# Nanobody mutations at the interface with a DUF4352 domain-containing protein

Target, a bacterial DUF4352 domain-containing protein: MKLTSAMLADAAQVTAGKLYVLGGAFDTITARSFPVVYRSLAVVLVAEVGPSDRNRDLSLRIALFDEDGGDMGVESLGNLRVGAPASIPAGAATVVPLVGAFGNVRFPGPGGYVFVVEHEGGELARIPFRLRLAP

Starting nanobody, numbered sequentially along the chain: QVQLVETGGGLVQPGGSLRLSCTASGFTSFGGILHWVRQAPGKGLEWLSSIGGFSDKISYADSVKGRFTISRDNAKNTLYLQMNSLQPDDTAVYFCARKVYISGRGLRIYWGQGTQVTVSS

Backbone model:
Amino acid sequence: MKLTSAMLADAAQVTAGKLYVLGGAFDTITARSFPVVYRSLAVVLVAEVGPSDRNRDLSLRIALFDEDGGDMGVESLGNLRVGAPASIPAGAATVVPLVGAFGNVRFPGPGGYVFVVEHEGGELARIPFRLRLAP
Amino acid sequence: QVQLVETGGGLVQPGGSLRLSCTASGFTSFGGILHWVRQAPGKGLEWLSSIGGFSDKISYADSVKGRFTISRDNAKNTLYLQMNSLQPDDTAVYFCARKVYISGRGLRIYWGQGTQVTVSS
Repeated sequence: MKLTSAMLADAAQVTAGKLYVLGGAFDTITARSFPVVYRSLAVVLVAEVGPSDRNRDLSLRIALFDEDGGDMGVESLGNLRVGAPASIPAGAATVVPLVGAFGNVRFPGPGGYVFVVEHEGGELARIPFRLRLAP
Repeated sequence: QVQLVETGGGLVQPGGSLRLSCTASGFTSFGGILHWVRQAPGKGLEWLSSIGGFSDKISYADSVKGRFTISRDNAKNTLYLQMNSLQPDDTAVYFCARKVYISGRGLRIYWGQGTQVTVSS
């Protein structure tokens, strides 16, 4: 399994197999003061699930770290399973949109942060971003 | 890079109290989750307590709940463990610990050199 897209958004959801994203693809949050609470934050992923991963429970972890790699204590765990119906051509991959939603994330200060997406102990993606103090 | 230094250990009689400190040095945020762990003679590491970056998400191991209190002062880059009602089986080296994500290597646990606590008559 691999990710073909990974980004931040203000909000996102998957409905009827489609991904809906509000305020996506940013890498900087500006705040008036610190600590700050960011009310709604989404990690949006598009996975490609290949033949060897069909009919398996595929686990994902999305976790937040500071720029030193320090554990922010913010995580989301997810599972997905993609079947192998006869109608799927041999060797075909399936595209699966995924959303990790995070409410009321607290940031202690300006600087760099990163969401890390892991599967079975391996890193699938890094989504770095910055918190900046407003001028 | 962050360096962790534990202090406040010593010899204490059963029923006594000690306050441990862990001071971090470095120029990056002392945010995130911090832990206290201990290692008794001839035993493995035992997790004791954790505290979130905003003094939230506090949890304790059953063996110390009600006797130990974790706290932090982020302005001083310092983590504390107040230990009350100490018993001989609390004798151990005490470490403060931090989980660090390193790209390409995953999560690693870092701790200092530790401070010895001895509970003996």

All structures and effects on binding are computed estimates, plausible but unmeasured.

## Round 1: p.Gly31Lys + p.Ser103Trp

The predicted grip of the p.Gly31Lys + p.Ser103Trp variant on the target loosens. In the binder, CDR1 Gly31 has no stable contact, whereas CDR3 Ser103 hydrogen-bonds to target Glu123. Losing that hydroxyl may matter, but the variant cannot be placed reliably, and neither mutation can be blamed alone.

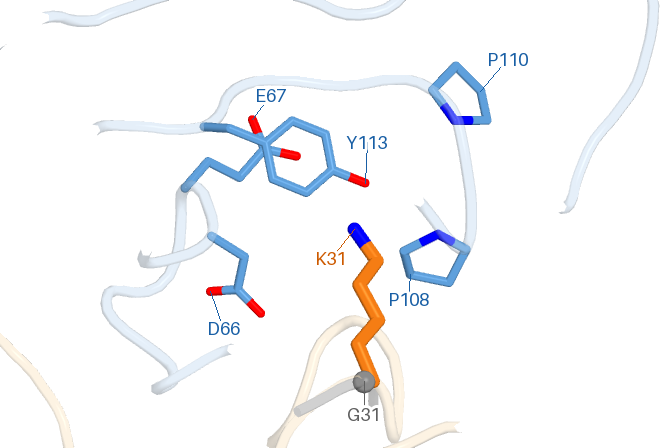
The p.Gly31Lys site, with the old residue in gray, the new in orange, and target residues including Asp66, Pro108 and Tyr113 in blue. In every panel, a dashed line is a polar contact in that particular model; the text counts only contacts that most of the models share.

## Round 2: p.Asp56Ser

The p.Asp56Ser variant seems, as modelled, to bind less strongly than the parent sequence. Binder Asp56, in CDR2, forms a salt bridge with target Arg106. Neutral serine cannot replace that charge pairing, a plausible cause of the decline, although its own contacts are uncertain.

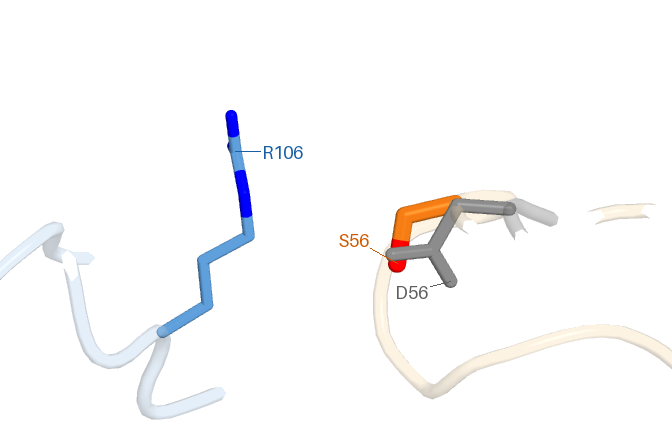
The p.Asp56Ser site with target Arg106.

## Round 3: p.Ile33Thr + p.Phe54Tyr

The p.Ile33Thr + p.Phe54Tyr variant is expected to bind less avidly than the parent sequence. Binder Ile33, in CDR1, pairs its backbone with that of target Asp71 and rests against Gly73. Binder Phe54, in CDR2, lies against target Pro35, Arg106, Phe107 and Pro108. Both mutations add hydroxyls where nonpolar packing may be preferred, but no dependable pose is available to support this.

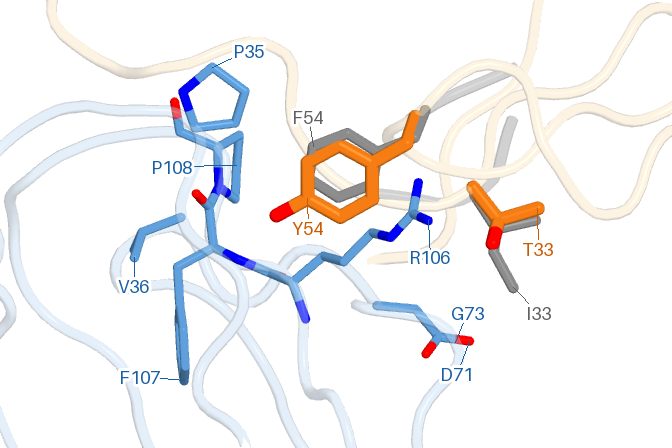
The p.Ile33Thr + p.Phe54Tyr sites with target residues including Pro35, Asp71, Gly73 and Arg106.

## Round 4: p.Tyr101Phe

With p.Tyr101Phe, the computed grip on the target loosens. Binder Tyr101, in CDR3, lies against target Phe65 and Val116, makes a backbone hydrogen bond with Gly69, and also bonds to Glu123. Phenylalanine lacks the hydroxyl that serves Glu123, which may explain the loss, though the variant's placement is unresolved.

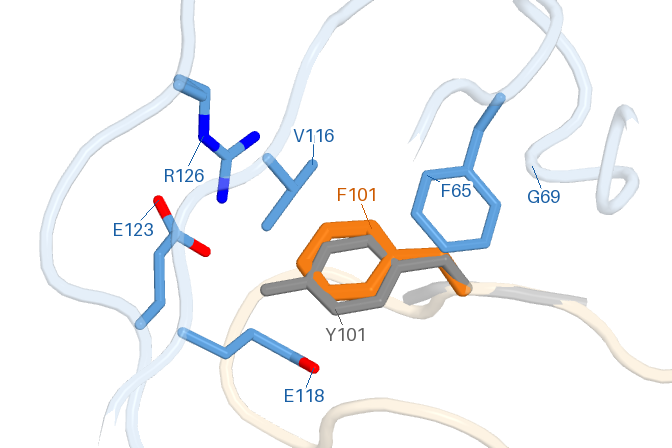
The p.Tyr101Phe site with target residues including Phe65, Val116 and Glu123.

## Round 5: p.Phe54Met

The prediction suggests that p.Phe54Met binds more strongly than the parent sequence. Binder Met54 keeps the packing against target Pro35, Arg106 and Pro108 but gives up Phe107, while binder Asp56 now also packs against Arg106. A flexible nonpolar chain may fit this patch better than a rigid ring. The mutation is carried forward.

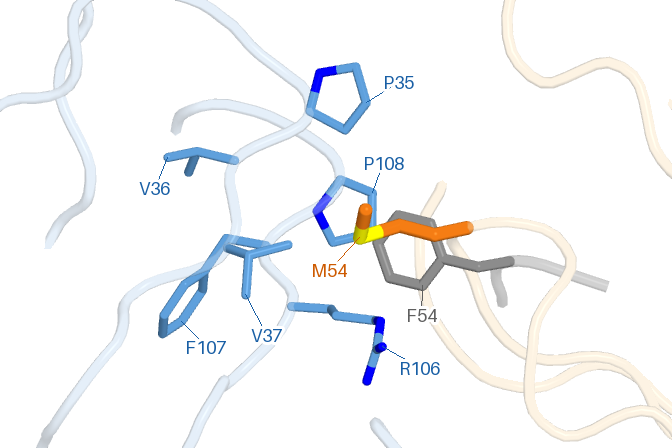
The p.Phe54Met site with target residues including Pro35, Arg106, Phe107 and Pro108.

## Round 6: p.Ser103Pro

The p.Ser103Pro variant is predicted to bind less avidly than the parent sequence. This CDR3 position trades its hydrogen bond to target Glu123 for packing against target Arg126. Proline has no hydrogen-bond donor and restricts the backbone, and the new contact apparently does not compensate.

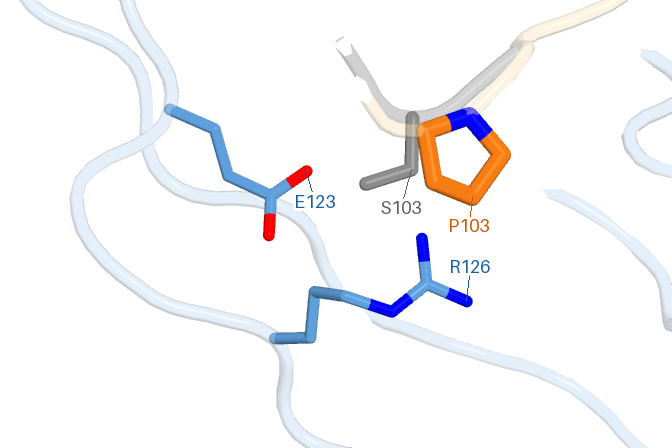
The p.Ser103Pro site with target Glu123 and Arg126.

## Round 7: p.Gly31Ser

The modelled grip of the p.Gly31Ser variant tightens. Binder Gly31 only grazes target Met72 and Pro108, whereas serine settles against both. Neighboring binder Gly32 also gains a backbone hydrogen bond to target Asp66. A small side chain probably fills spare room and steadies CDR1. The mutation joins the parent sequence.

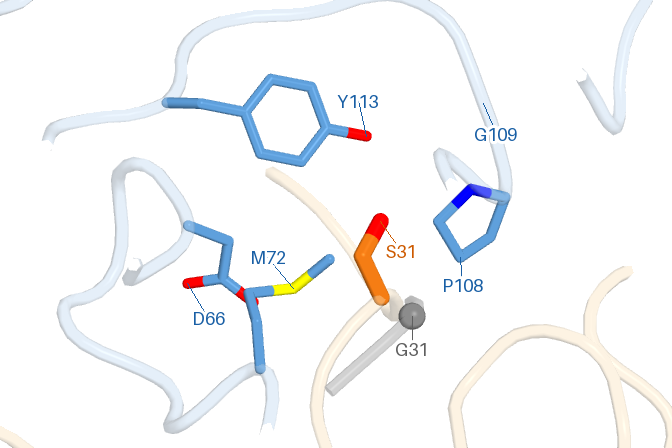
The p.Gly31Ser site with target residues including Asp66, Met72 and Pro108.

## Round 8: p.Tyr101Phe

On the updated background, p.Tyr101Phe again appears in the prediction to bind less strongly than the parent sequence. Binder Phe101 keeps the backbone bond with target Gly69 and the packing against Phe65 and Val116, and it also lies against Glu118 and Glu123. The hydrogen bond to Glu123 is lost, suggesting that the hydroxyl supplies something ring packing cannot.

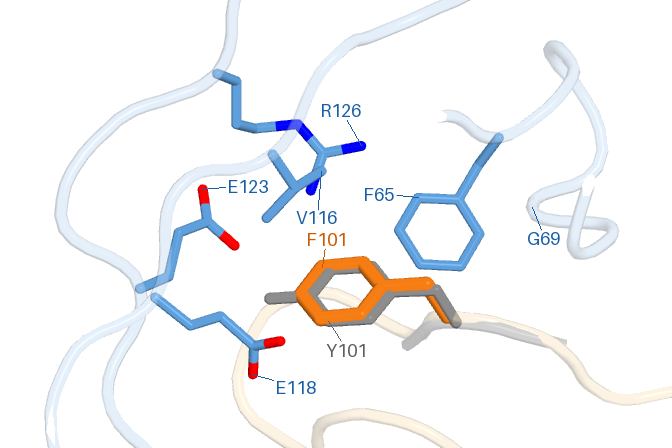
The p.Tyr101Phe site with target residues including Phe65, Gly69, Glu118 and Glu123.

## Round 9: p.Ile33Pro + p.Gly53Asn

The p.Ile33Pro + p.Gly53Asn variant is expected to bind far less avidly than the parent sequence. Binder Ile33 pairs with the target Asp71 backbone and contacts Met72 and Gly73, while binder Gly53, in CDR2, just brushes target Pro108. Proline lacks an amide hydrogen and could disrupt the pairing, and asparagine could crowd CDR2. With both changed and no reliable pose, the cause remains open.

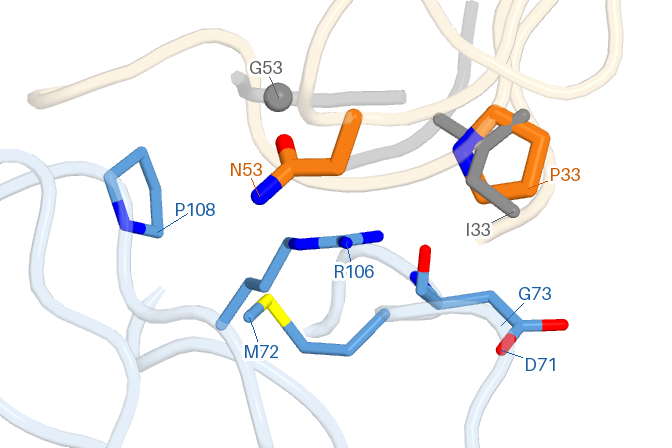
The p.Ile33Pro + p.Gly53Asn sites with target residues including Asp71, Met72 and Pro108.

## Round 10: p.Thr28Arg + p.Leu107Arg

With p.Thr28Arg + p.Leu107Arg, the predicted grip tightens. In CDR1, binder Arg28 keeps threonine's packing against target Glu67 and its backbone bond to Asp68. It replaces the side-chain hydrogen bond to Asp68 with a salt bridge and adds a bond to the Glu67 backbone.

In CDR3, binder Leu107 contacts target Phe65. Arginine instead forms a salt bridge with target Glu118 and lies against target Arg61, despite their like charges. Binder Tyr101 also gains packing against Glu118. Both arginines plausibly suit this acidic surface, but their contributions cannot be separated. Both are carried forward.

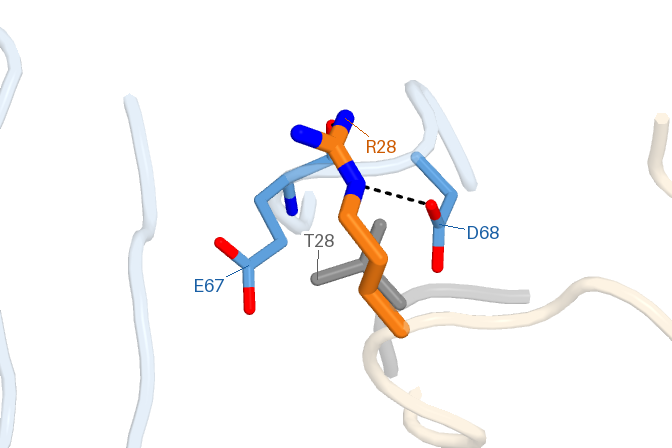
The p.Thr28Arg site with target Glu67 and Asp68.

## Round 11: p.Ser29Lys + p.Asp56Asn

As modelled, p.Ser29Lys + p.Asp56Asn seems to bind far less strongly than the parent sequence. In CDR1, binder Lys29 keeps serine's backbone bond to target Asp68, adding contact with Glu67 and a bond to the Pro110 backbone. Binder Asn56 loses the salt bridge and scarcely reaches target Arg106.

Nearby contacts also shift: target Asp66 gains binder Ser31 and Arg98 as partners but loses Gly32, and Ser31 leaves target Met72. The lost charge at position 56 echoes round 2, although the lysine may contribute.

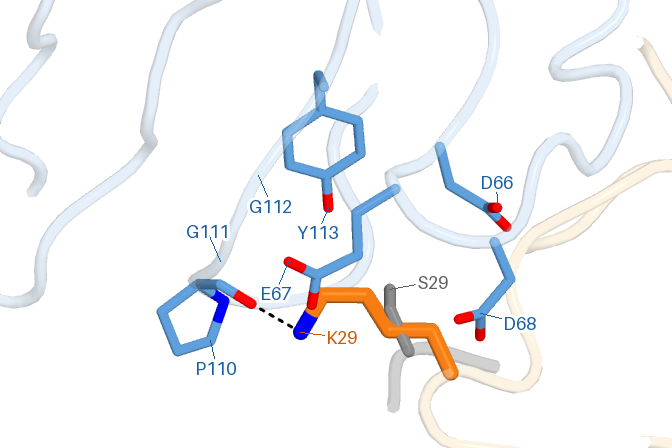
The p.Ser29Lys site with target residues including Glu67, Asp68 and Pro110.

## Round 12: p.Arg28His

The p.Arg28His variant is predicted to bind about as well as the parent sequence, which stays unchanged. Binder His28 lies against target Glu67 and Asp68 and bonds to Asp68 through both backbone and side chain. Arginine's salt bridge and its bond to the Glu67 backbone thus appear replaceable.

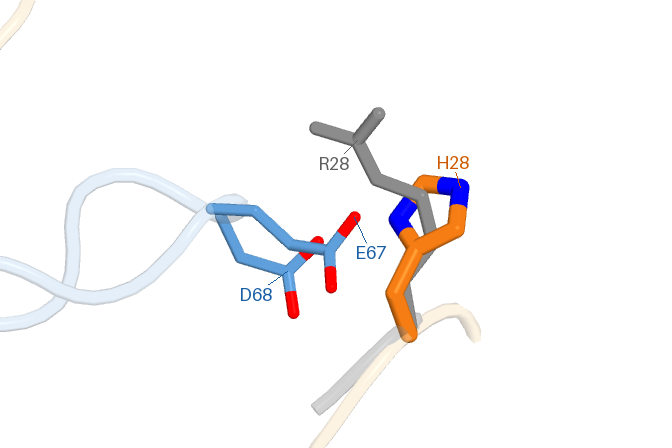
The p.Arg28His site with target Glu67 and Asp68.

## Round 13: p.Gly32Ile

The computed grip of the p.Gly32Ile variant loosens. Binder Ile32 touches target Gly70 but lacks glycine's backbone bond to Asp66. Binder Ile33 and Lys57 gain packing, yet Arg28 loses its contacts with target Glu67 and its backbone bond to Asp68. The branched side chain probably displaces CDR1 along the target's acidic loop.

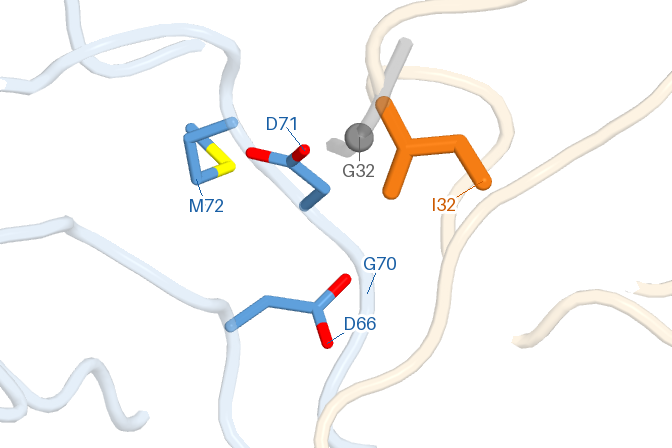
The p.Gly32Ile site with target Asp66, Gly70, Asp71 and Met72.

## Round 14: p.Ile33Ser + p.Ser103Tyr

The prediction suggests that p.Ile33Ser + p.Ser103Tyr binds far less strongly than the parent sequence. Binder Ser33 keeps the backbone pairing with target Asp71 and adds a side-chain bond there, but loses the packing against Met72 and Gly73. Binder Tyr103 exchanges the bond to target Glu123 for contact with Arg126, as proline does. Among other shifts, binder Tyr101 leaves target Glu118. Either mutation, or both, could drive the decline.

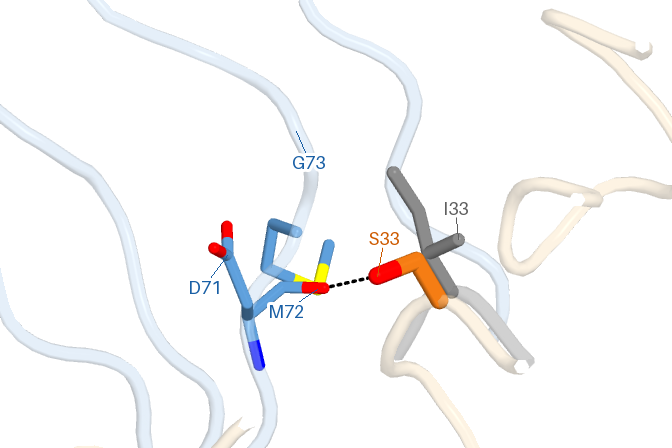
The p.Ile33Ser site with target Asp71, Met72 and Gly73.

## Round 15: p.Arg28Lys

The p.Arg28Lys variant is expected to bind about as well as the parent sequence, and arginine is retained. Binder Lys28 keeps the packing against target Glu67 and the backbone bond to Asp68, without arginine's side-chain bonds. New contacts from binder Phe27 to target Asp68 and from the binder Ser31 backbone to target Asp66 may compensate.

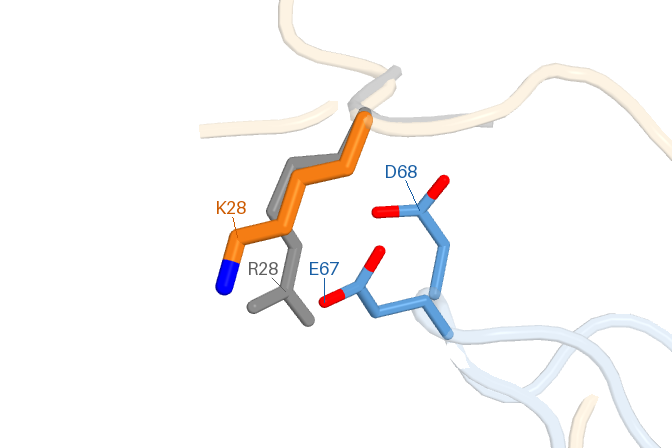
The p.Arg28Lys site with target Glu67 and Asp68.

## Final design: p.Thr28Arg + p.Gly31Ser + p.Phe54Met + p.Leu107Arg

The best design overall has a confidently modelled interface and is predicted to bind far better than the starting nanobody.

Final sequence: QVQLVETGGGLVQPGGSLRLSCTASGFRSFSGILHWVRQAPGKGLEWLSSIGGMSDKISYADSVKGRFTISRDNAKNTLYLQMNSLQPDDTAVYFCARKVYISGRGRRIYWGQGTQVTVSS

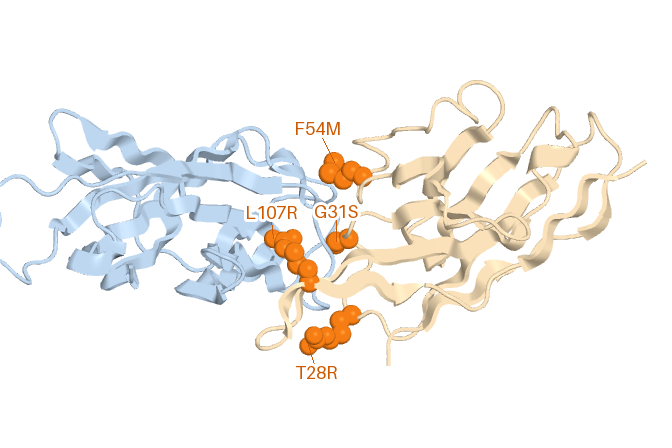
The whole final complex, with the target in pale blue, the binder in pale orange, and side chains that differ from the start as orange spheres.

The predictions favor a binder that holds the target's acidic Asp66–Asp71 loop through backbone hydrogen bonds, here from binder residues 28, 29, 32, 33, 99 and 101. In CDR1, they favor a small serine at 31, which in the final complex also bonds to target Tyr113, along with glycine at 32 and nonpolar isoleucine at 33. Position 28 accepts arginine, histidine or lysine about equally.

In CDR2, flexible methionine at 54 and negative aspartate at 56 suit the patch around target Arg106. In CDR3, the hydroxyls of Tyr101 and Ser103 serve target Glu123. Binder Arg107 pairs with target Glu118, although it is never tested alone.

The predictions disfavor neutralizing binder position 56, removing the Tyr101 hydroxyl, and placing isoleucine at 32 or proline at 103. On the weaker evidence of paired mutations, they also disfavor polar residues or proline at 33 and large aromatic side chains at 103.